Researcher: Which surface of the tellurite resistance protein TerB does this 64-residue minibinder cover? These are the sequences.

Target: MEQRLTDEERLTLKTGAFGAVFLVSNAEPGMFAMIKESVAASGALNDASGVVKEALTSGPLPQLPRDSALEVESVVLPALARAVDILRAKSPGDLAVYRQVVLAAADRVAEAHRGVVPAEAAVIERIRGALAEPA

Starting binder: SQEEIEEDAFQIIVDFLKIEPGSIEYQVHAFLLLQVIESEGFSGYSAEELREEVRRGLERYAAQ

Backbone model:
């Protein structure tokens, strides 16, 4: 049984998913590379369904800090952890979907580069950690 | 060159505006373009103009 998420909860899911894409894309900066990588990311995110799809396609765009990569991570990683908690409580069947589409999108961004970059691998592992259950 | 960068950015924005507003593709492209425009800027487009275009697109989607 699923419950409807609030607007704030949907924004949290969106912040986590889109933020994760941005973190991986920004690990190797470049405006045009980032745009091409977003095409790959959207392909993975299009596998979203139900509550997750609703969150990713509705409401305002997330706003991230612009000061540093560290500040961006300080917003995105907690949003991923909160998104997991929200889904576990309100729509546990969608939790696996959220983890899958976020990680797949992050992987596709990394693959869109000319081979694996260590900085991207490190960011993806932090994203994976944030999506894992709390200890 | 700067001129080539601005032309490529303009073409990317034009292509983005043709994407269906209700799609995840639209949402992701809009989000990432906004981050880039706000941090680096373009001589041919402002973040304010992009935010307004995104707002209009999302309103059309919500009206369906």
């Amino acid at each position: 049984m699923e419950q409807r998420l609030t607007d704030e909860e949907r924004l949290t899911l969106k912040t986590g998913a889109f933020g994760a894409v941005f973190l991986v894309s920004n690990a190797e900066p470049g405006m045009f590379a980032m745009i091409k990588e977003s095409v790959a990311a959207s392909g993975a995110l299009n596998d979203a369904s139900g509550v997750v799809k609703e969150a990713l396609t509705s409401g305002p765009l997330p706003q991230l800090p612009r000061d540093s990569a560290l500040e961006v991570e300080s917003v995105v990683l907690p949003a991923l952890a909160r998104a997991v908690d929200i889904l576990r409580a309100k729509s546990p069947g969608d939790l696996a979907v959220y983890r899958q589409v976020v990680l797949a999108a992050a992987d596709r961004v990394a693959e869109a580069h000319r081979g694996v970059v260590p900085a991207e691998a490190a960011v993806i592992e932090r994203i994976r950690g944030a999506l894992a259950e709390p200890a | 060159s700067q001129e080539e960068i601005e032309e490529d950015a303009f073409q990317i924005i034009v292509d983005f505006l043709k994407i269906e507003p209700g799609s995840i593709e639209y949402q992701v492209h809009a989000f990432l373009l906004l981050q880039v425009i706000e941090s680096e800027g373009f001589s041919g487009y402002s973040a304010e103009e992009l935010r307004e275009e995104v707002r209009r697109g999302l309103e059309r989607y919500a009206a369906q």

Modeller: A largely hydrophobic stretch of helices and neighbouring loops, including the target's Phe18, Phe22, Met31, Ile35 and Leu61. The binder meets it mainly with its second helix. All structures and binding outcomes here are computed, with no experiment behind them.

Researcher: Is I24L+Q27M+F42L bad news for binding?

Modeller: No, predicted binding is about the same, so the starting design remains the template, the best design so far. In the binder's second helix, Leu24 adds contact with target Phe18, while Met27 gives up glutamine's hydrogen bond to target Lys14. Binder Leu42, in a loop, reaches target Phe32. Gains and losses may cancel.

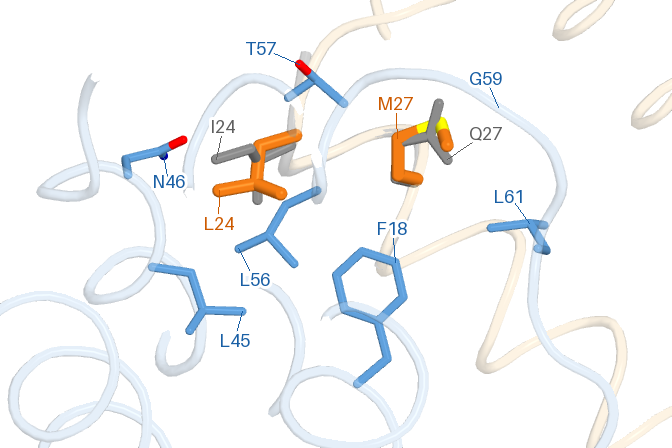
Q27M and I24L near target Phe18, Leu45 and Thr57, with old side chains gray, new ones orange and target residues blue. Each close-up shows one of several predicted models, with close polar atoms joined by dashes; the description keeps to bonds found in a majority of the models.

Researcher: Does F31K+L33I+L58K raise, lower or preserve binding?

Modeller: It lowers predicted binding sharply, leaving no reliable pose. Binder Phe31 normally rests against target Phe18, Phe22, Pro62 and Leu64. Putting a charged lysine in that oily pocket is a plausible cause, though the other changes may contribute.

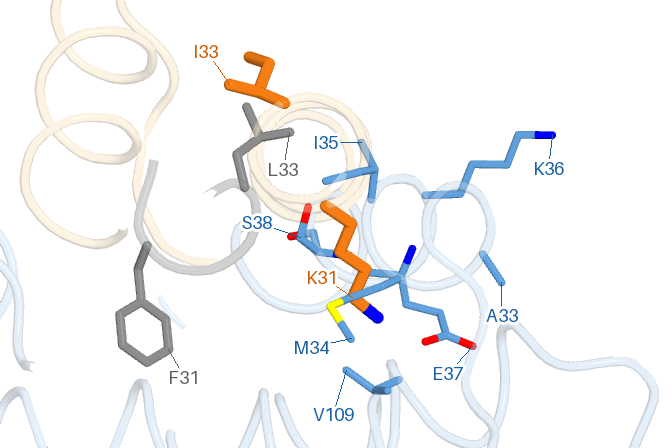
F31K and L33I laid onto the earlier design's pose, near target Met34, Ile35 and Ser38.

Researcher: Does the Q2M variant retain less affinity than the template?

Modeller: No, it is predicted to hold much more, and becomes the template. Neither glutamine nor methionine at this end of the binder touches the target steadily. The pose shifts: the first helix loses contacts with target Phe32 and Ile35, while the second gains some with target Glu37, Ser38 and Ser42. The contacts don't explain what triggers this.

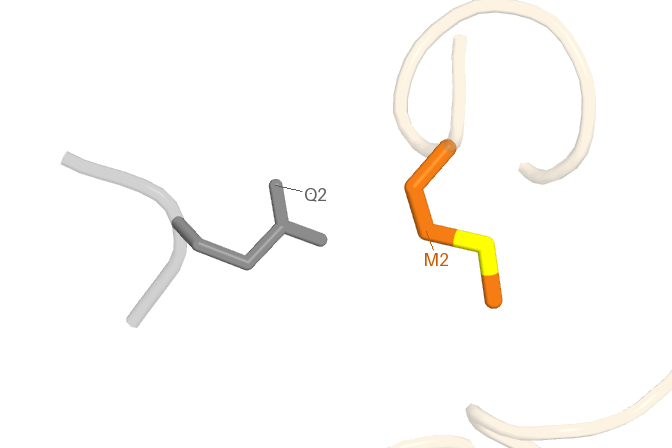
Q2M, with the old binder laid onto the new pose and no target residue close enough to draw.

Researcher: Can I order H29L+G57W+R60I without worrying about losing binding?

Modeller: No, predicted binding drops steeply. Binder His29 lies against target Ser38 and Val39, whereas leucine contacts Met34 instead. In the binder's third helix, Trp57 presses on target Met31 and Phe32, and Ile60 keeps arginine's contact with that Phe32. Bulk in place of glycine may disturb the fit, but nothing isolates it.

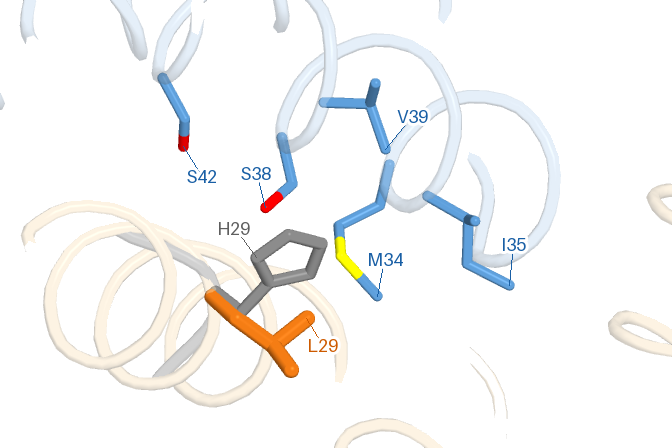
H29L beside target Met34, Ser38 and Val39.

Researcher: Which way does binding move with F31Y+Q35E+E38D?

Modeller: Far downward in the prediction, with no dependable pose. Tyrosine brings a hydroxyl to the hydrophobic pocket, binder Glu35 puts a charge where glutamine touched target Phe22, and binder Asp38 shortens the side chain that met target Arg66. Any could be responsible.

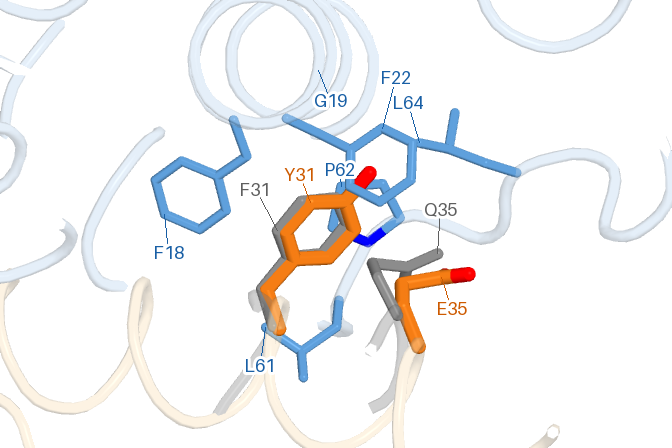
F31Y and Q35E near target Phe18, Phe22 and Leu64.

Researcher: What does F31I alone do to affinity?

Modeller: It reduces predicted affinity. Isoleucine still touches target Phe18, Phe22 and Leu64 but loses Pro62. A new salt bridge from binder Glu6 to target Arg66 doesn't rescue it. Being hydrophobic seems insufficient here; the broad, flat ring probably fills the pocket better.

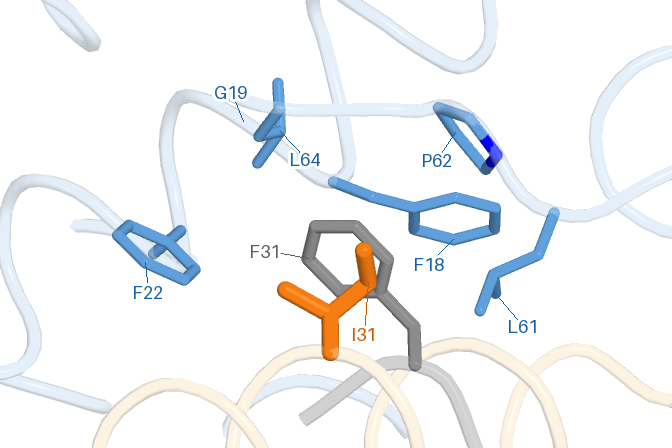
F31I among target Phe18, Phe22, Pro62 and Leu64.

Researcher: Does F31H+L32M+L58H spell trouble for binding?

Modeller: Yes, predicted binding suffers badly, and no credible pose emerges. Smaller, polar histidines replace the binder's pocket phenylalanine and its Leu58, which lay against target Ile35. That could weaken both hydrophobic contacts. The effect of methionine at binder position 32, facing target Val21, Phe22 and Met34, can't be separated.

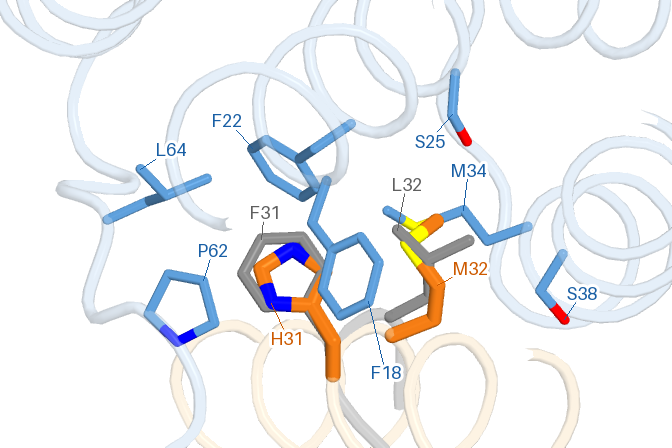
L32M and F31H near target Phe18, Phe22 and Met34.

Researcher: Is binding raised, lowered or preserved by E53A?

Modeller: Greatly lowered, in the prediction. Binder Glu53, in the third helix, only grazes target Met31. Alanine contacts target Phe32, but the pose shifts and the second helix loses contacts with target Ser38 and Ser42. The glutamate may matter indirectly.

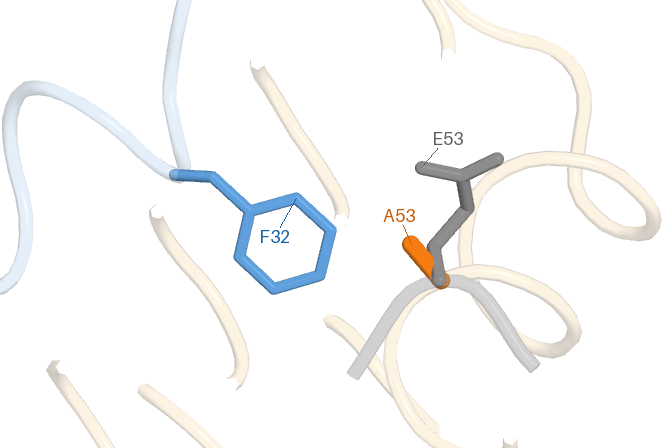
E53A near target Phe32, with the old binder laid onto the new pose.

Researcher: Does I37V+E40V+G57P keep less affinity than the template?

Modeller: Yes, far less is predicted. Binder Glu40, in a loop, touches target Pro29 and hydrogen-bonds to the backbone of Gly30; valine does neither. Binder Val37 loses a faint contact with target Met31. Binder Pro57 reaches target Met31 and Phe32, but proline may distort its helix.

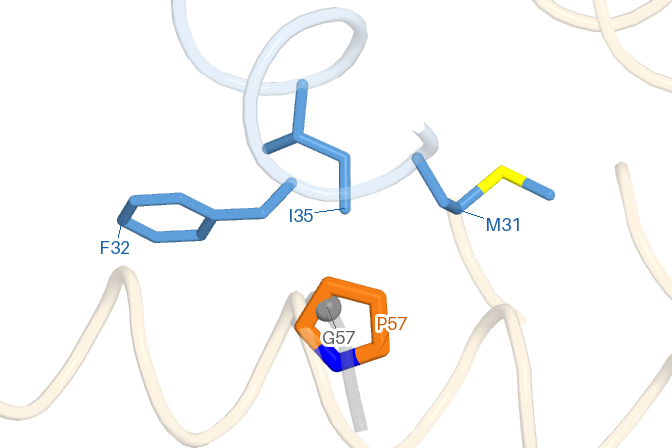
G57P beside target Met31, Phe32 and Ile35.

Researcher: Could I order E53F and expect to keep binding?

Modeller: No, predicted binding falls a long way. The phenylalanine finds no lasting target contact, the pose shifts, and binder Leu32 and Leu33 lose some of their partners. Small and large replacements both fare badly, so the glutamate's polarity may help maintain the pose, though its contacts don't show how.

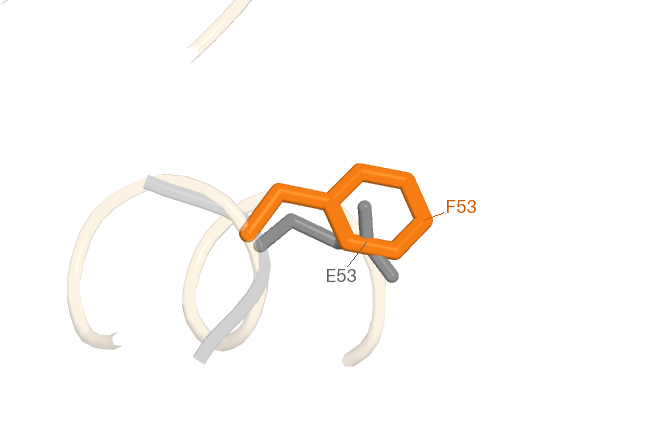
E53F, with the old binder laid onto the new pose and no target residue within drawing range.

Researcher: In which direction does V28A+F31Y+G57L take binding?

Modeller: Steeply downward, as modelled. Binder Tyr31 keeps all of phenylalanine's partners, but Ala28 only brushes target Phe18, Ser38 and Ser42, where valine sat firmly. Binder Leu57 meets target Met31 and Phe32, and binder Gln27 loses its hydrogen bond to target Lys14. Every variant replacing binder Gly57 has fared badly, though always with other changes.

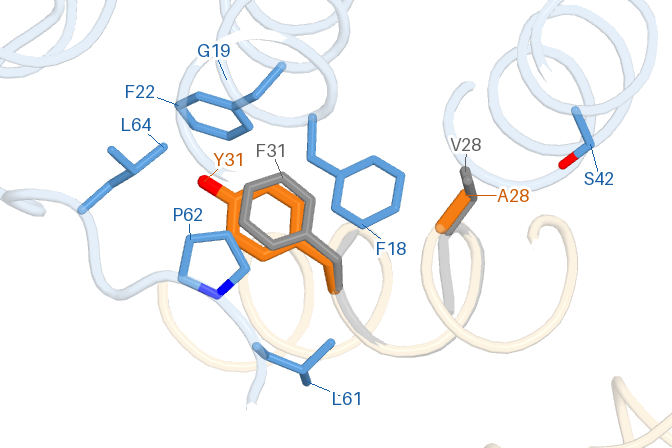
F31Y and V28A near target Phe18, Phe22 and Ser42.

Researcher: What happens to affinity with H29A+L32F+Y61F?

Modeller: Predicted affinity is greatly reduced. Binder Ala29 loses target Ser38 and scarcely reaches Val39, while the phenylalanine at 32 trades target Glu37 for Ser25. In the third helix, Phe61 keeps target Lys36 and gains Ala33, but loses tyrosine's contacts with Phe32, Ile35 and Val39. Thinner coverage of that target helix may explain the drop.

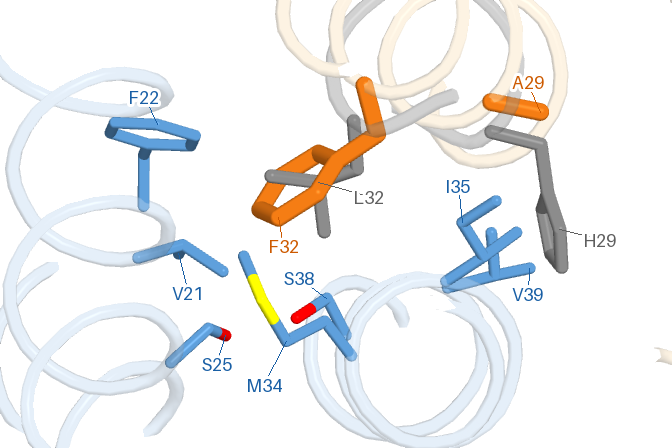
L32F and H29A near target Phe22, Met34, Ser38 and Val39.

Researcher: Is G22W+E25F+L58A bad for binding?

Modeller: Yes, predicted binding suffers heavily, and the pose shifts. Binder Phe25 contacts target Ser38 and Val39, abandoning glutamate's contact with Ser42 and hydrogen bond to Asn46. Binder Ala58 no longer reaches target Ile35, and Trp22, in a binder loop, hardly touches the target despite its size.

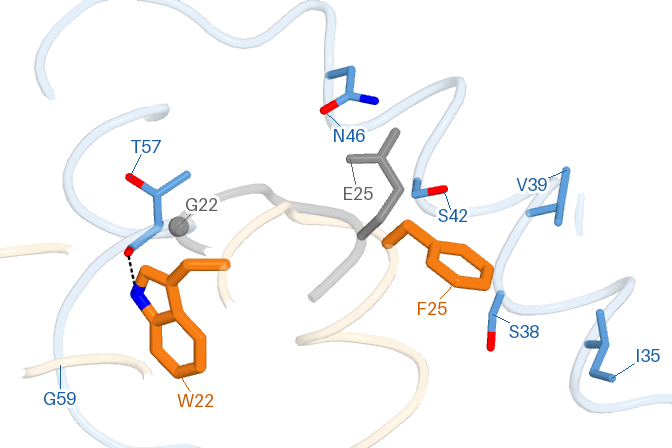
E25F and G22W near target Ser38, Val39, Asn46 and Thr57.

Researcher: Does I13M+F31M+Q64M strengthen, weaken or preserve binding?

Modeller: It weakens predicted binding. Binder Met13 gains a firm contact with target Met34, and binder Met64 adds target Lys36. But methionine at binder position 31 keeps only target Phe18 of the pocket residues. That fits the isoleucine result, suggesting the ring is hard to replace.

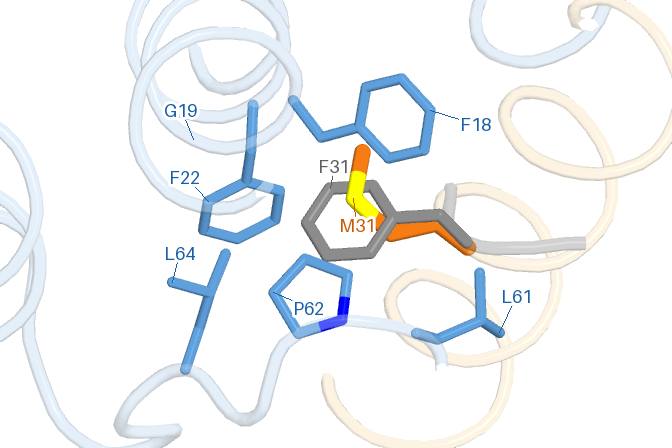
F31M beside target Phe18, Phe22, Pro62 and Leu64.

Researcher: Does the E25A variant retain less affinity than the template?

Modeller: No, about the same is predicted, and the template stays. Alanine only skims target Ser42 and Asn46, so the glutamate's hydrogen bond appears dispensable. An exposed hydrogen bond often adds little, because water can satisfy both partners.

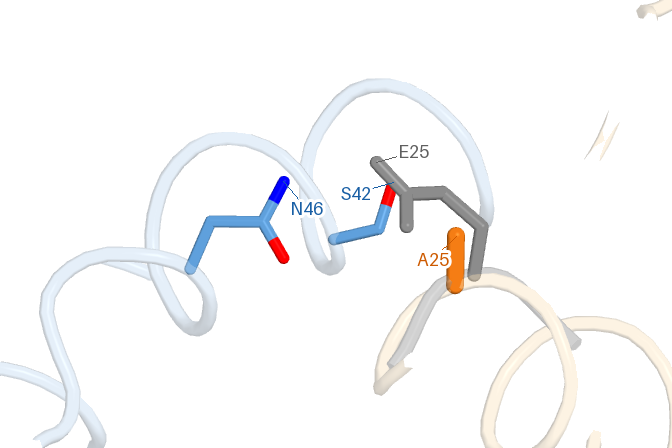
E25A beside target Ser42 and Asn46.

Researcher: Can I order E25L without risking binding?

Modeller: No, binding is expected to drop. Leucine touches target Ser38, Val39 and Ser42, but binder Val28 loses that Ser42 and binder His29 loses that Val39. Since alanine is tolerated, the missing hydrogen bond is an unlikely cause. Hydrophobic bulk probably displaces its neighbours, as phenylalanine may also have done.

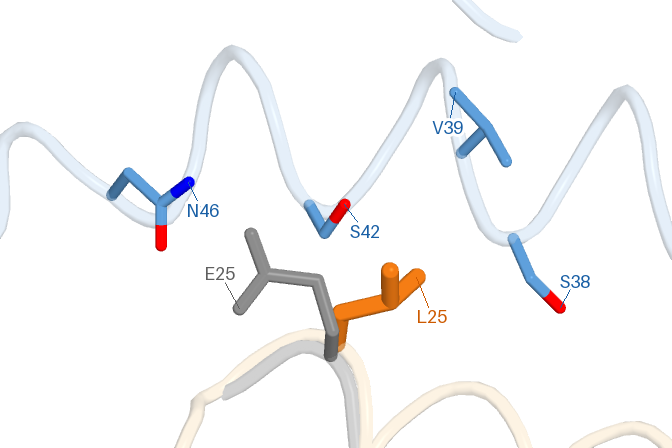
E25L near target Ser38, Val39, Ser42 and Asn46.

Researcher: Which way does I24N move binding?

Modeller: Downward, by prediction. Binder Ile24 sits against target Ser42, Leu45, Leu56 and Thr57. Asparagine keeps only Leu45 of these and adds a hydrogen bond to target Asn46. That seems poor compensation for uncovering a hydrophobic patch, which leucine still covered in the first round.

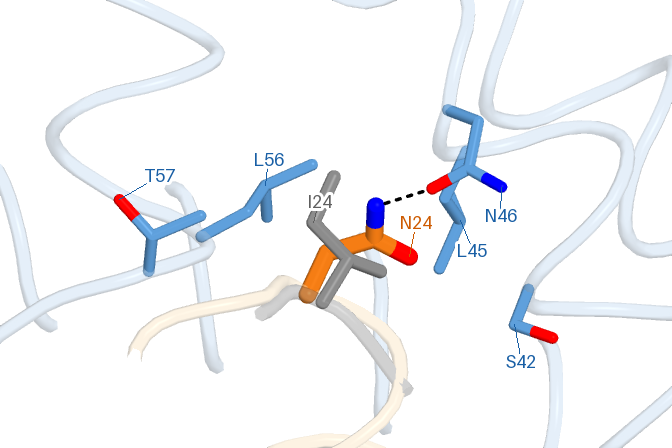
I24N near target Leu45, Asn46, Leu56 and Thr57.

Researcher: What does L32M+L33F+S39R do to affinity?

Modeller: It raises predicted affinity, and this becomes the template. Binder Ser39 hardly reached target Phe22; the longer arginine lies against it and hydrogen-bonds to the backbone of target Pro65. Binder Met32 keeps target Val21, Phe22 and Met34 while releasing Glu37 and Ser38. Binder Phe33 meets target Met31 and Met34 as leucine did, and aromatic rings pair well with methionine. Each change is plausible, but the credit belongs to the set.

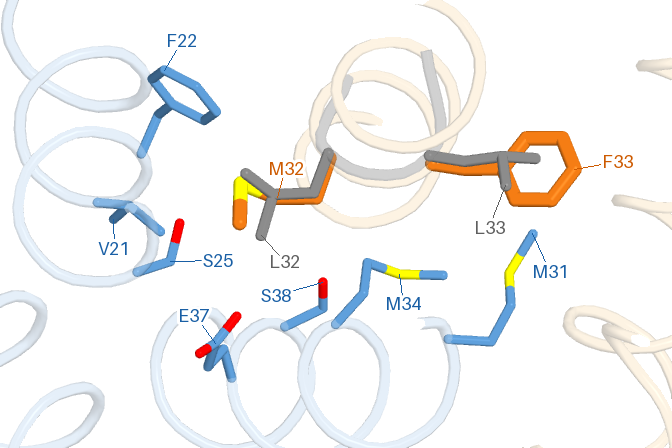
L32M and L33F near target Val21, Phe22, Met31 and Met34.

Researcher: Is E25A+V36L+E38A bad news for binding?

Modeller: No, the prediction is neutral, so these changes aren't kept. Binder Ala25 again loosens contact with target Ser42, binder Leu36 adds target Gly30 to Met31 and Met34, and binder Ala38 still touches target Arg66. The two glutamates appear inessential in this combination.

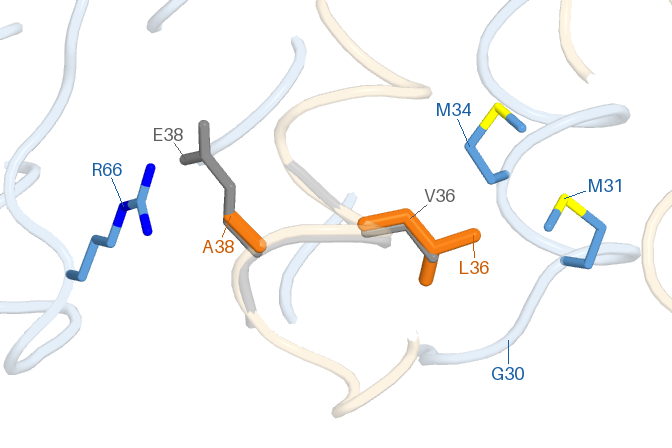
V36L and E38A near target Gly30, Met31, Met34 and Arg66.

Researcher: Which design comes out best overall?

Modeller: The one carrying Q2M+L32M+L33F+S39R. Its interface is modelled with confidence, and its predicted binding is far better than the starting design's.

Final binder: SMEEIEEDAFQIIVDFLKIEPGSIEYQVHAFMFLQVIEREGFSGYSAEELREEVRRGLERYAAQ

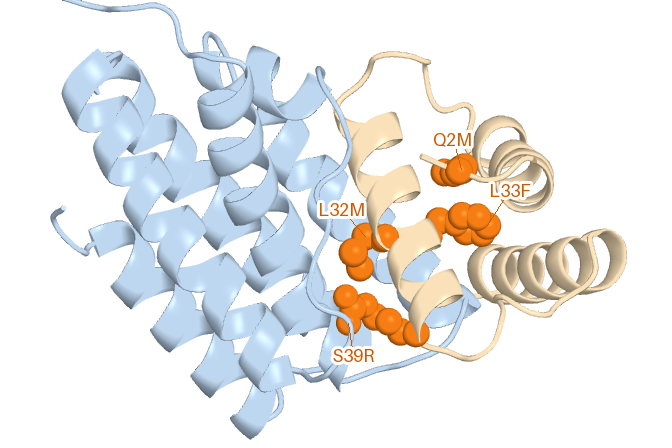
The whole final complex, with the target pale blue, the binder pale orange and side chains that differ from the start as orange spheres.

Researcher: So what does this target want from a binder?

Modeller: The predictions favor a helix presenting well-fitted hydrophobic side chains. Binder Phe31 fills the pocket of target Phe18, Phe22, Pro62 and Leu64, and every variant replacing it fares worse. Binder position 24 suits isoleucine or, apparently, leucine against target Leu45 and Leu56, with binder Val28 covering target Phe18. Binder Met32 and Phe33 against target Met34 are favored together with Arg39, which reaches the target's backbone at Pro65.

In the third helix, the best design keeps Leu58 and Tyr61 against target Ile35, and glycine at 57, though none is tested alone. The predictions also favor binder Met2 and Glu53, which seem to influence the pose with little direct contact. They disfavor polar side chains at binder positions 24 and 31, and hydrophobic bulk at 25, where glutamate or alanine serves.